Reshaping a nanobody against phosphoribosylpyrophosphate synthetase

The starting design was a 119-residue nanobody, modeled against phosphoribosylpyrophosphate synthetase from Sphingobacteriia.

Target: MSTNPHNYKNLLEAVDGLRNRGFTFDFQYQDSCLHCDKISEKFAADDLMITEYYRFEGMSDPEDSSVIYALESKDGHKGIIIDAYGAYSDEHISAFLSNVKVKD

Starting design: EVQLVESGGGLVKPGGSLRLSCAASGFTLSYYPMAWFRQAPGKEREFVSKISIGGSTKYADSVKGRFTISRDNAKNSLYLQMNSLRAEDTAVYYCARNLGGFSDDYNIWGQGTLVTVSS

Folding the sequences together gives this model.
């Protein structure tokens, strides 16, 4: 699967497109795990795989640069996580995701 | 259904304070840059404050040092603490969601909450 097979033009298109393809959970980083409010479950890096990711530059404000990751868990949950990227990214999210396997 | 609902506006004397709230539903607020704008009668809407996806903040020069934008991810809410209010701060205040990434466009707006600063 390519890293940008759908040519999303902006973050909102990517969110909508991924949700339509089953990535419906919103993951958030907390306490060395990803958390999803809908299911009260925590995911360690070994529980997850990055299947797709997309980067969007902040045109007027580089602090609005973003990256969206499509994630699948071992137990079949599909969701997203969104972070700023580059100099403004969250170092904890970046470190966590660096330990998550990326799908071929 | 995606929605933003502002609250906390009211009548206050110069030098006073108000805290505005903006409750988001239908989306995760922290995934997008969020902003406050205001519009006084007969004037164009103007930028007040912004919080980025990563949590950094920006302010219009006219409000720096007096206003503080913040968010609470657990409550899925955006806030604007307004201190040392002046007559020129009188306006309808709107919260708005940025499209994200590479646009200055805001695609979701609240209904607005009126702030009146008067003697």
């Amino acid at each position: 699967m390519s890293t940008n097979p759908h040519n999303y033009k902006n973050l909102l298109e990517a969110v909508d497109g991924l949700r339509n393809r089953g990535f419906t959970f919103d993951f958030q980083y907390q306490d060395s795990c990803l958390h999803c409010d809908k299911i009260s479950e925590k995911f360690a890096a070994d529980d997850l795989m990055i299947t797709e990711y997309y980067r969007f530059e902040g045109m007027s404000d580089p602090e609005d640069s973003s990256v969206i990751y499509a994630l699948e868990s071992k137990d079949g949950h599909k969701g997203i996580i969104i972070d700023a990227y580059g100099a403004y990214s969250d170092e904890h999210i970046s470190a966590f995701l660096s330990n998550v396997k990326v799908k071929d | 259904e995606v929605q933003l609902v502002e609250s906390g506006g009211g009548l206050v004397k110069p030098g006073g304070s108000l805290r505005l709230s903006c409750a988001a539903s239908g989306f995760t607020l922290s995934y997008y840059p969020m902003a406050w704008f205001r519009q006084a009668p007969g004037k164009e809407r103007e930028f007040v404050s912004k919080i980025s996806i990563g949590g950094s903040t920006k302010y219009a020069d006219s409000v720096k040092g007096r206003f503080t934008i913040s968010r609470d991810n657990a409550k899925n809410s955006l806030y604007l603490q307004m201190n040392s209010l002046r007559a020129e701060d009188t306006a309808v205040y709107y919260c708005a969601r940025n499209l994200g990434g590479f646009s200055d466009d805001y695609n979701i707006w609240g209904q607005g909450t009126l702030v009146t600063v008067s003697s």

All three binding loops met the target. CDR1 lay against target residues Leu11, Leu12, Asp26, Ile80 and Ile82. CDR2 faced the acidic trio Asp61, Glu63 and Asp64, while CDR3 ran beside the stretches around Asn10 and Gly58. Numbering is sequential along each chain and follows no antibody scheme.

Every structure and every effect on binding here was computed, and none was tested in an experiment. Each variant was made from, and compared with, the best design so far, called the baseline.

1. S56P replaced a CDR2 serine that hydrogen-bonded to the target's Glu63. After this mutation, predicted affinity was about level with the baseline, so serine stayed. Proline rested against target Glu63 and Tyr88, and elsewhere one hydrogen bond formed while another disappeared. The gains and losses may have canceled.

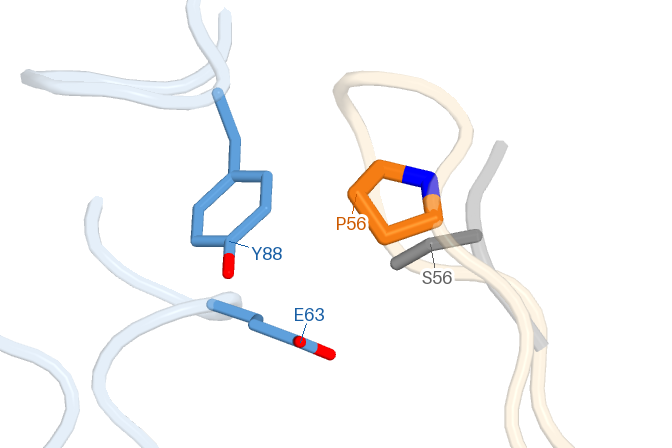
S56P beside target Glu63 and Tyr88, with the old side chain in gray, the new one in orange and target residues in blue. Only one of the repeated predictions is pictured each time, with dashes for its possible hydrogen bonds; the text counts only contacts that most of the models share.

2. Y31K put lysine in place of a CDR1 tyrosine that lay against target Asp26, Ile80 and Ile82 and hydrogen-bonded to the backbone of Phe27 and Ile80. In this binder, the mutation reduced predicted binding and was dropped. The variant could not be placed reliably, but a flexible, charged chain is probably a poor substitute for a ring beside two isoleucines.

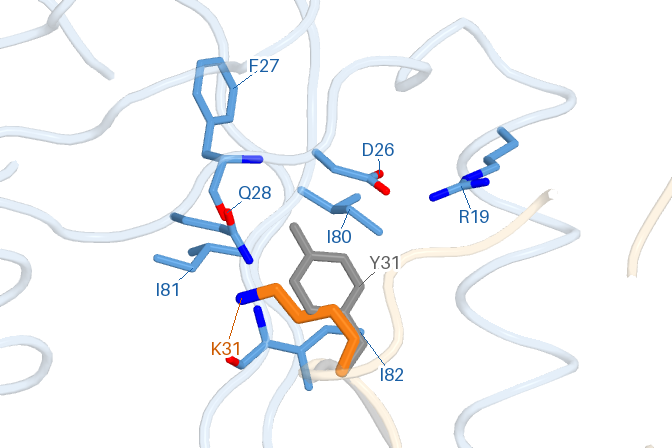
Y31K laid onto the baseline's pose, near target Asp26, Phe27, Ile80 and Ile82.

3. K50P changed the CDR2 lysine that formed salt bridges with target Asp61 and Asp64. In the model, it appeared to leave the nanobody worse at binding, and lysine stayed. No dependable pose emerged. Proline cannot form those bridges, and it may also have distorted the binder's strand.

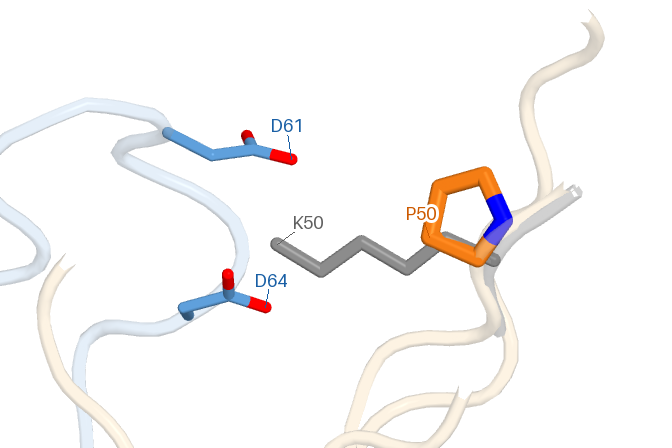
K50P overlaid on the baseline's pose, with target Asp61 and Asp64.

4. S52G removed a small CDR2 side chain that touched target Glu63. Applied to the baseline, it was predicted to be roughly neutral and was not kept. Its contacts were uncertain, though the result suggested that serine contributed little here.

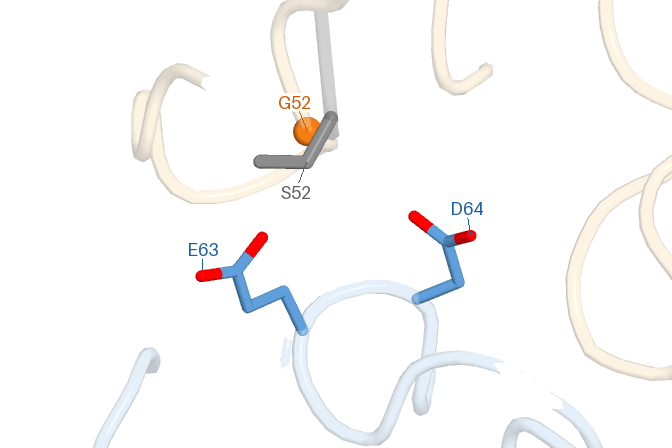
S52G beside target Glu63 and Asp64.

5. S52R exchanged the same serine, next to target Glu63, for arginine. After this change, the binder showed a predicted gain in affinity and became the baseline. Arg52 formed salt bridges with target Asp61, Glu63 and Asp64. A long, positive side chain reaching the whole acidic cluster apparently outweighed losses elsewhere, including the bridge from binder Lys58 to target Asp61.

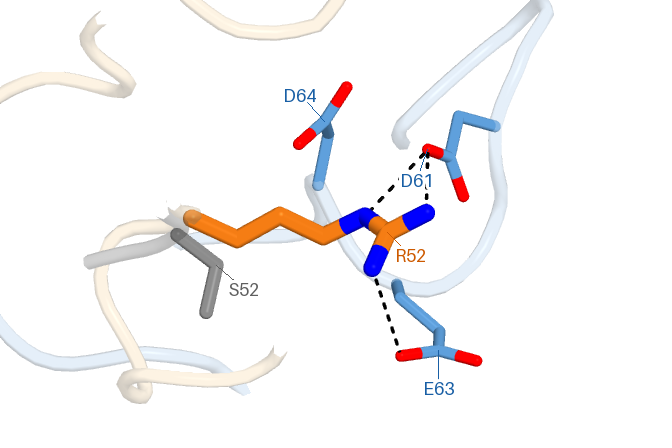
S52R with target Asp61, Glu63 and Asp64.

6. Y31K was tried on the Arg52 baseline, where the tyrosine still covered target Asp26, Ile80 and Ile82. In this binder, it sharply reduced predicted binding and was discarded. The pose was again unreliable, but the new salt bridges seemed unable to make up for the missing ring.

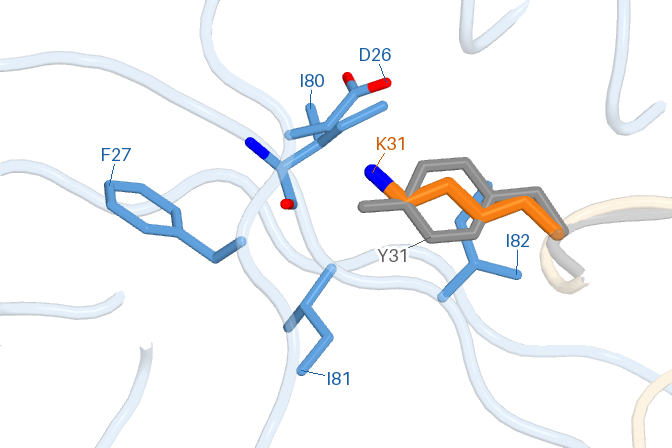
Y31K laid onto the Arg52 baseline's pose, near target Asp26, Ile80 and Ile82.

7. R52N swapped the arginine bridging the target's acidic trio for asparagine. The model suggested a far worse binder, so arginine remained. The new contacts could not be established, but a shorter, neutral side chain presumably lacked the reach and charge to engage the cluster.

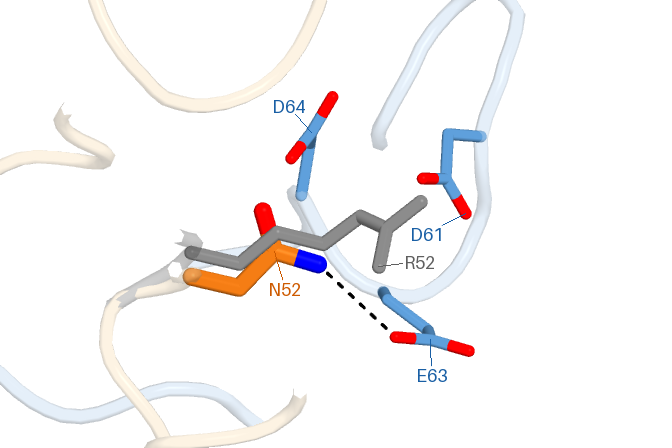
R52N facing target Asp61, Glu63 and Asp64.

8. S103A took the hydroxyl off a CDR3 serine that hydrogen-bonded to target Ser60. On this baseline, its computed effect was about neutral, and it was not adopted. Alanine still touched Ser60, so the hydrogen bond was probably worth little, as is common where water can take its place.

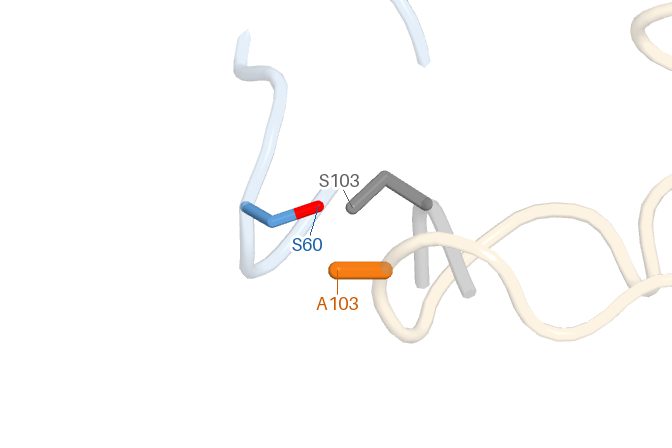
S103A next to target Ser60.

9. S56D put aspartate where the binder's serine hydrogen-bonded to target Glu63. Afterward, predicted affinity fell far below the baseline, and the variant was dropped. There was no trustworthy pose to inspect. Since uncharged proline had been tolerated earlier, repulsion from Glu63 was a likelier cause than loss of the hydroxyl.

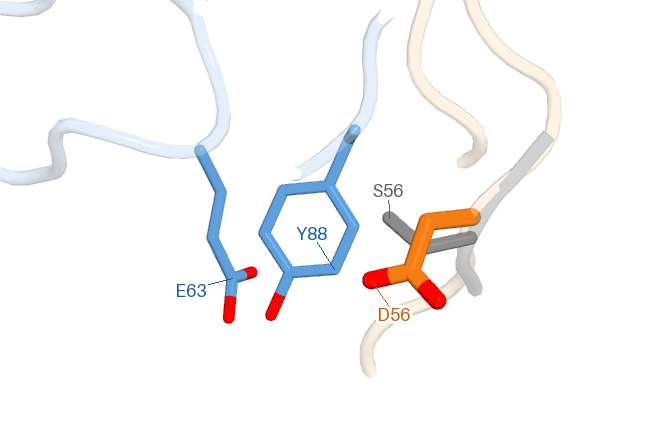
S56D beside target Glu63 and Tyr88.

10. Y31P substituted proline for the tyrosine resting on target Asp26, Ile80 and Ile82. In this binder, it greatly weakened predicted binding and was rejected. Its placement was uncertain, but proline probably could not cover the same surface, and it has no hydroxyl to offer the target's backbone.

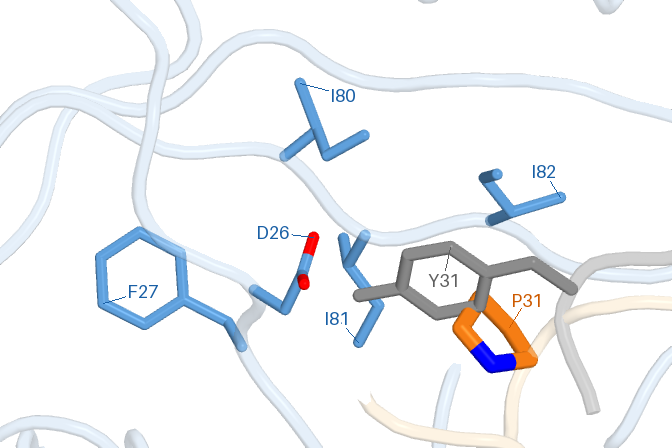
Y31P with target Asp26, Phe27, Ile80 and Ile82.

11. G100P changed a CDR3 glycine that only grazed target Asn10 and Leu11. In the model, it appeared to make the nanobody better at binding, and it joined Arg52 in the baseline. The proline ring settled against Leu11, adding nonpolar contact. It may also have stiffened the loop in a shape suited to the target.

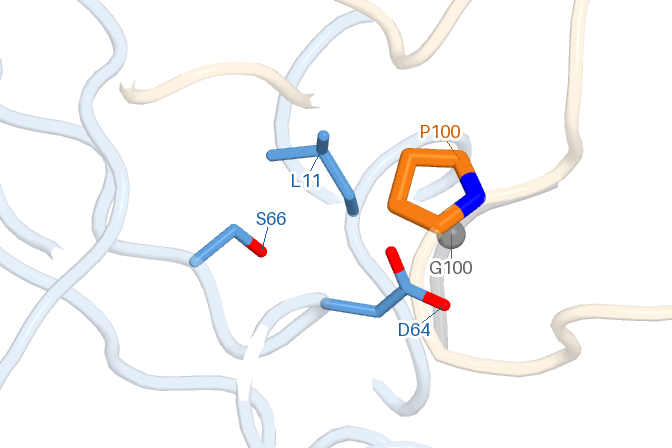
G100P near target Leu11, Asp64 and Ser66.

12. L99V+F102E+D105G altered three CDR3 residues together. Leu99 had touched target Leu12, Phe102 had leaned on target Met59, and Asp105 had no consistent partner. Applied to the baseline, the combination was predicted to favor binding, and all three mutations were carried forward. Val99 met target Asn10 and Leu12, Glu102 lay against target Lys9 and shared a backbone hydrogen bond with it, and Gly105 made no lasting contact. In CDR1, Tyr31 took over from Thr28 in hydrogen-bonding to target Asp26. The loops may have seated better overall, but no single mutation could be credited.

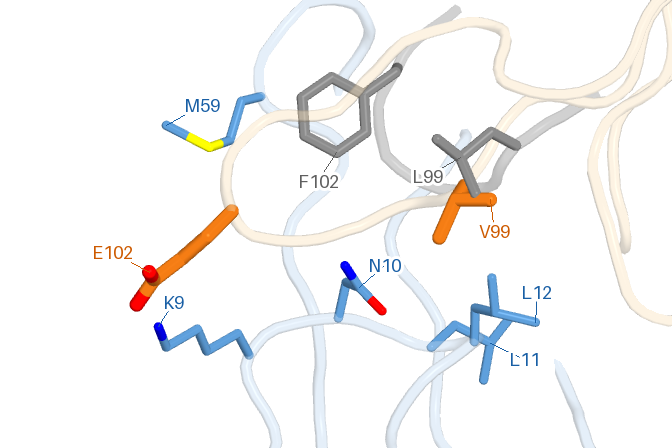
L99V and F102E among target Lys9, Asn10, Leu12 and Met59.

13. Y31P was applied to this new baseline, where the tyrosine hydrogen-bonded to target Asp26 and covered Ile80 and Ile82. After the mutation, the binder showed a large loss in predicted affinity, so tyrosine stayed. Proline reached only Ile82, supporting the idea that this site suits a large ring with a polar tip.

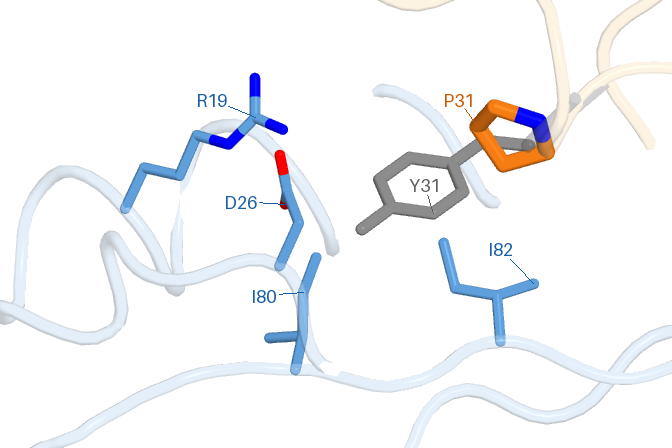
Y31P beside target Arg19, Asp26, Ile80 and Ile82.

14. P100G restored glycine where proline now touched target Leu11 and Asp64 and made a backbone hydrogen bond with Leu11. In this binder, the reversal cut predicted binding steeply and was not kept. Glycine scarcely reached target Asn10 and Leu11, and binder Gly101 and Glu102 lost their backbone bonds to target Glu57 and Lys9. Proline therefore seemed to hold its neighbors in position too.

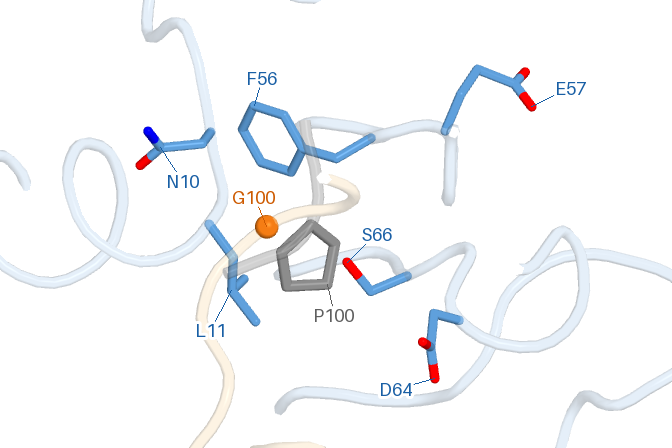
P100G with target Asn10, Leu11, Glu57 and Asp64.

15. I53H replaced a CDR2 isoleucine nestled against target Ile82 and Asp83. The modeled nanobody appeared worse at binding, and isoleucine remained. Histidine kept both partners, but in CDR3, Glu102 traded target Lys9 for Asn10 and Asp104 left target Met59. The local contacts did not explain the drop, though the more polar ring may have shifted the binder's seating.

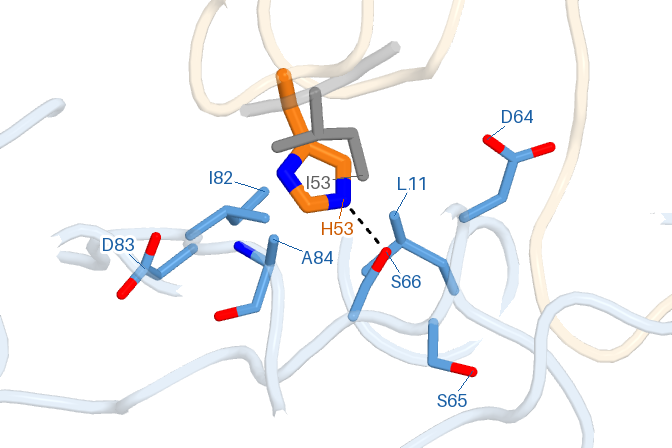
I53H near target Ile82, Asp83 and Ala84.

16. G101K added a long side chain to a CDR3 glycine whose backbone hydrogen-bonded to that of target Glu57. On the baseline, it was predicted to disfavor binding strongly and was dropped. Lysine kept that bond and touched target Asn10, but binder Pro100 and Glu102 lost their backbone bonds to target Leu11 and Lys9. The loop probably needed glycine's small size or backbone freedom.

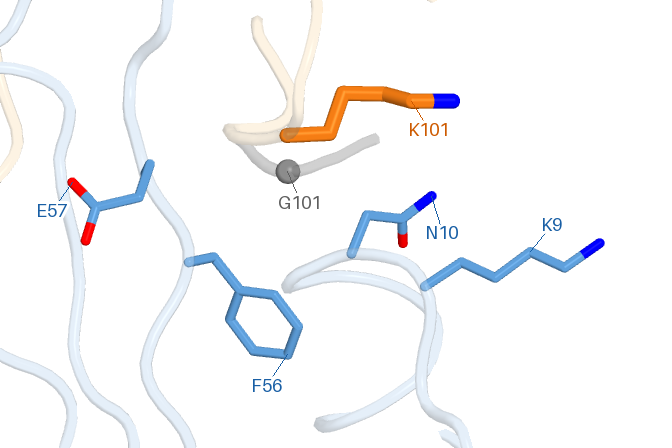
G101K among target Lys9, Asn10, Phe56 and Glu57.

17. P100E put glutamate in place of the proline lying against target Leu11 and Asp64. After this swap, computed affinity fell below the baseline, and proline stayed. Glutamate hydrogen-bonded to target Met59 and Ser60, but it gave up Leu11 and sat near the negative Asp64, while binder Gly101 lost its bond to target Glu57. Repulsion and a displaced loop likely outweighed the new bonds.

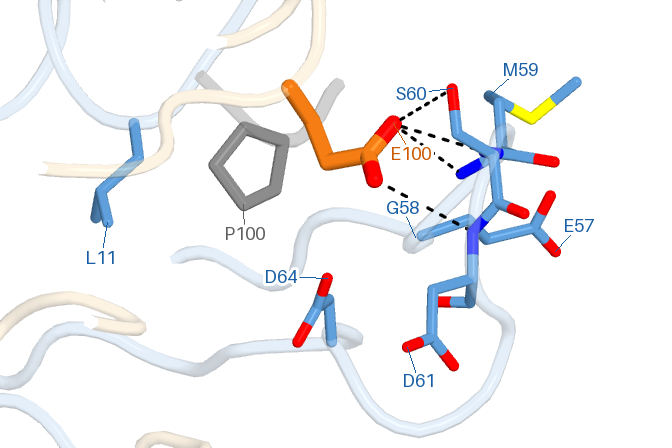
P100E with target Leu11, Met59, Ser60 and Asp64.

18. I53Y exchanged the isoleucine touching target Ile82 and Asp83 for tyrosine. In this binder, it lowered predicted binding and was not retained. Tyrosine kept Ile82 and reached target Asp64, Ser66 and Ala84, but lost Asp83. As with histidine, CDR3 contacts to target Lys9 and Met59 disappeared, suggesting that a ring here disturbed the fit elsewhere.

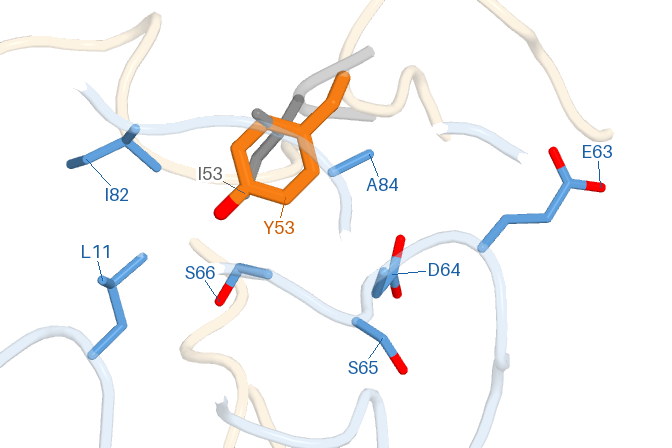
I53Y near target Asp64, Ser66, Ile82 and Ala84.

The best design overall was variant 12, carrying S52R+L99V+G100P+F102E+D105G. It was predicted to bind far better than the starting design, with moderate confidence in its modeled interface.

Final design: EVQLVESGGGLVKPGGSLRLSCAASGFTLSYYPMAWFRQAPGKEREFVSKIRIGGSTKYADSVKGRFTISRDNAKNSLYLQMNSLRAEDTAVYYCARNVPGESDGYNIWGQGTLVTVSS

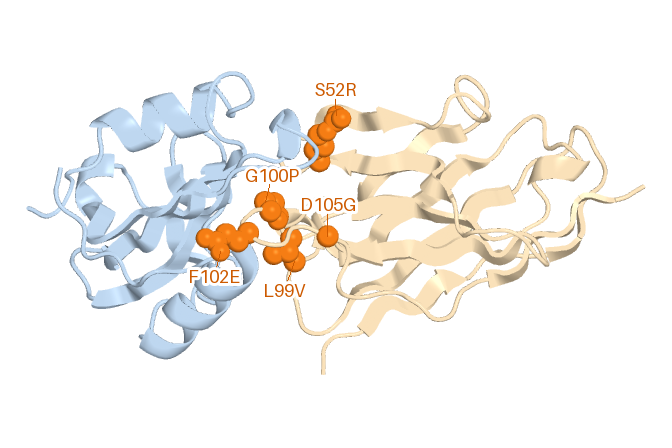
The final complex, with the target in pale blue, the binder in pale orange and side chains that differ from the start as orange spheres.

Against this target, the predictions favored positive charge facing Asp61, Glu63 and Asp64, supplied by binder Lys50 and Arg52. They favored tyrosine at binder position 31, spanning target Asp26, Ile80 and Ile82, and a branched, nonpolar isoleucine at position 53. In CDR3, they preferred rigid Pro100 against target Leu11, followed by tiny Gly101, in a loop making backbone hydrogen bonds to target Lys9, Leu11 and Glu57. Binder Val99, Glu102 and Gly105 were supported only as a set, while position 56 tolerated proline and position 103 alanine.

The predictions argued against acidic side chains at binder positions 56 and 100, aromatic rings at 53, loss of positive charge at 50 or 52, and replacement of Tyr31, Pro100 or Gly101. They also favored preserving CDR3's backbone hydrogen bonds over adding side-chain contacts at their expense.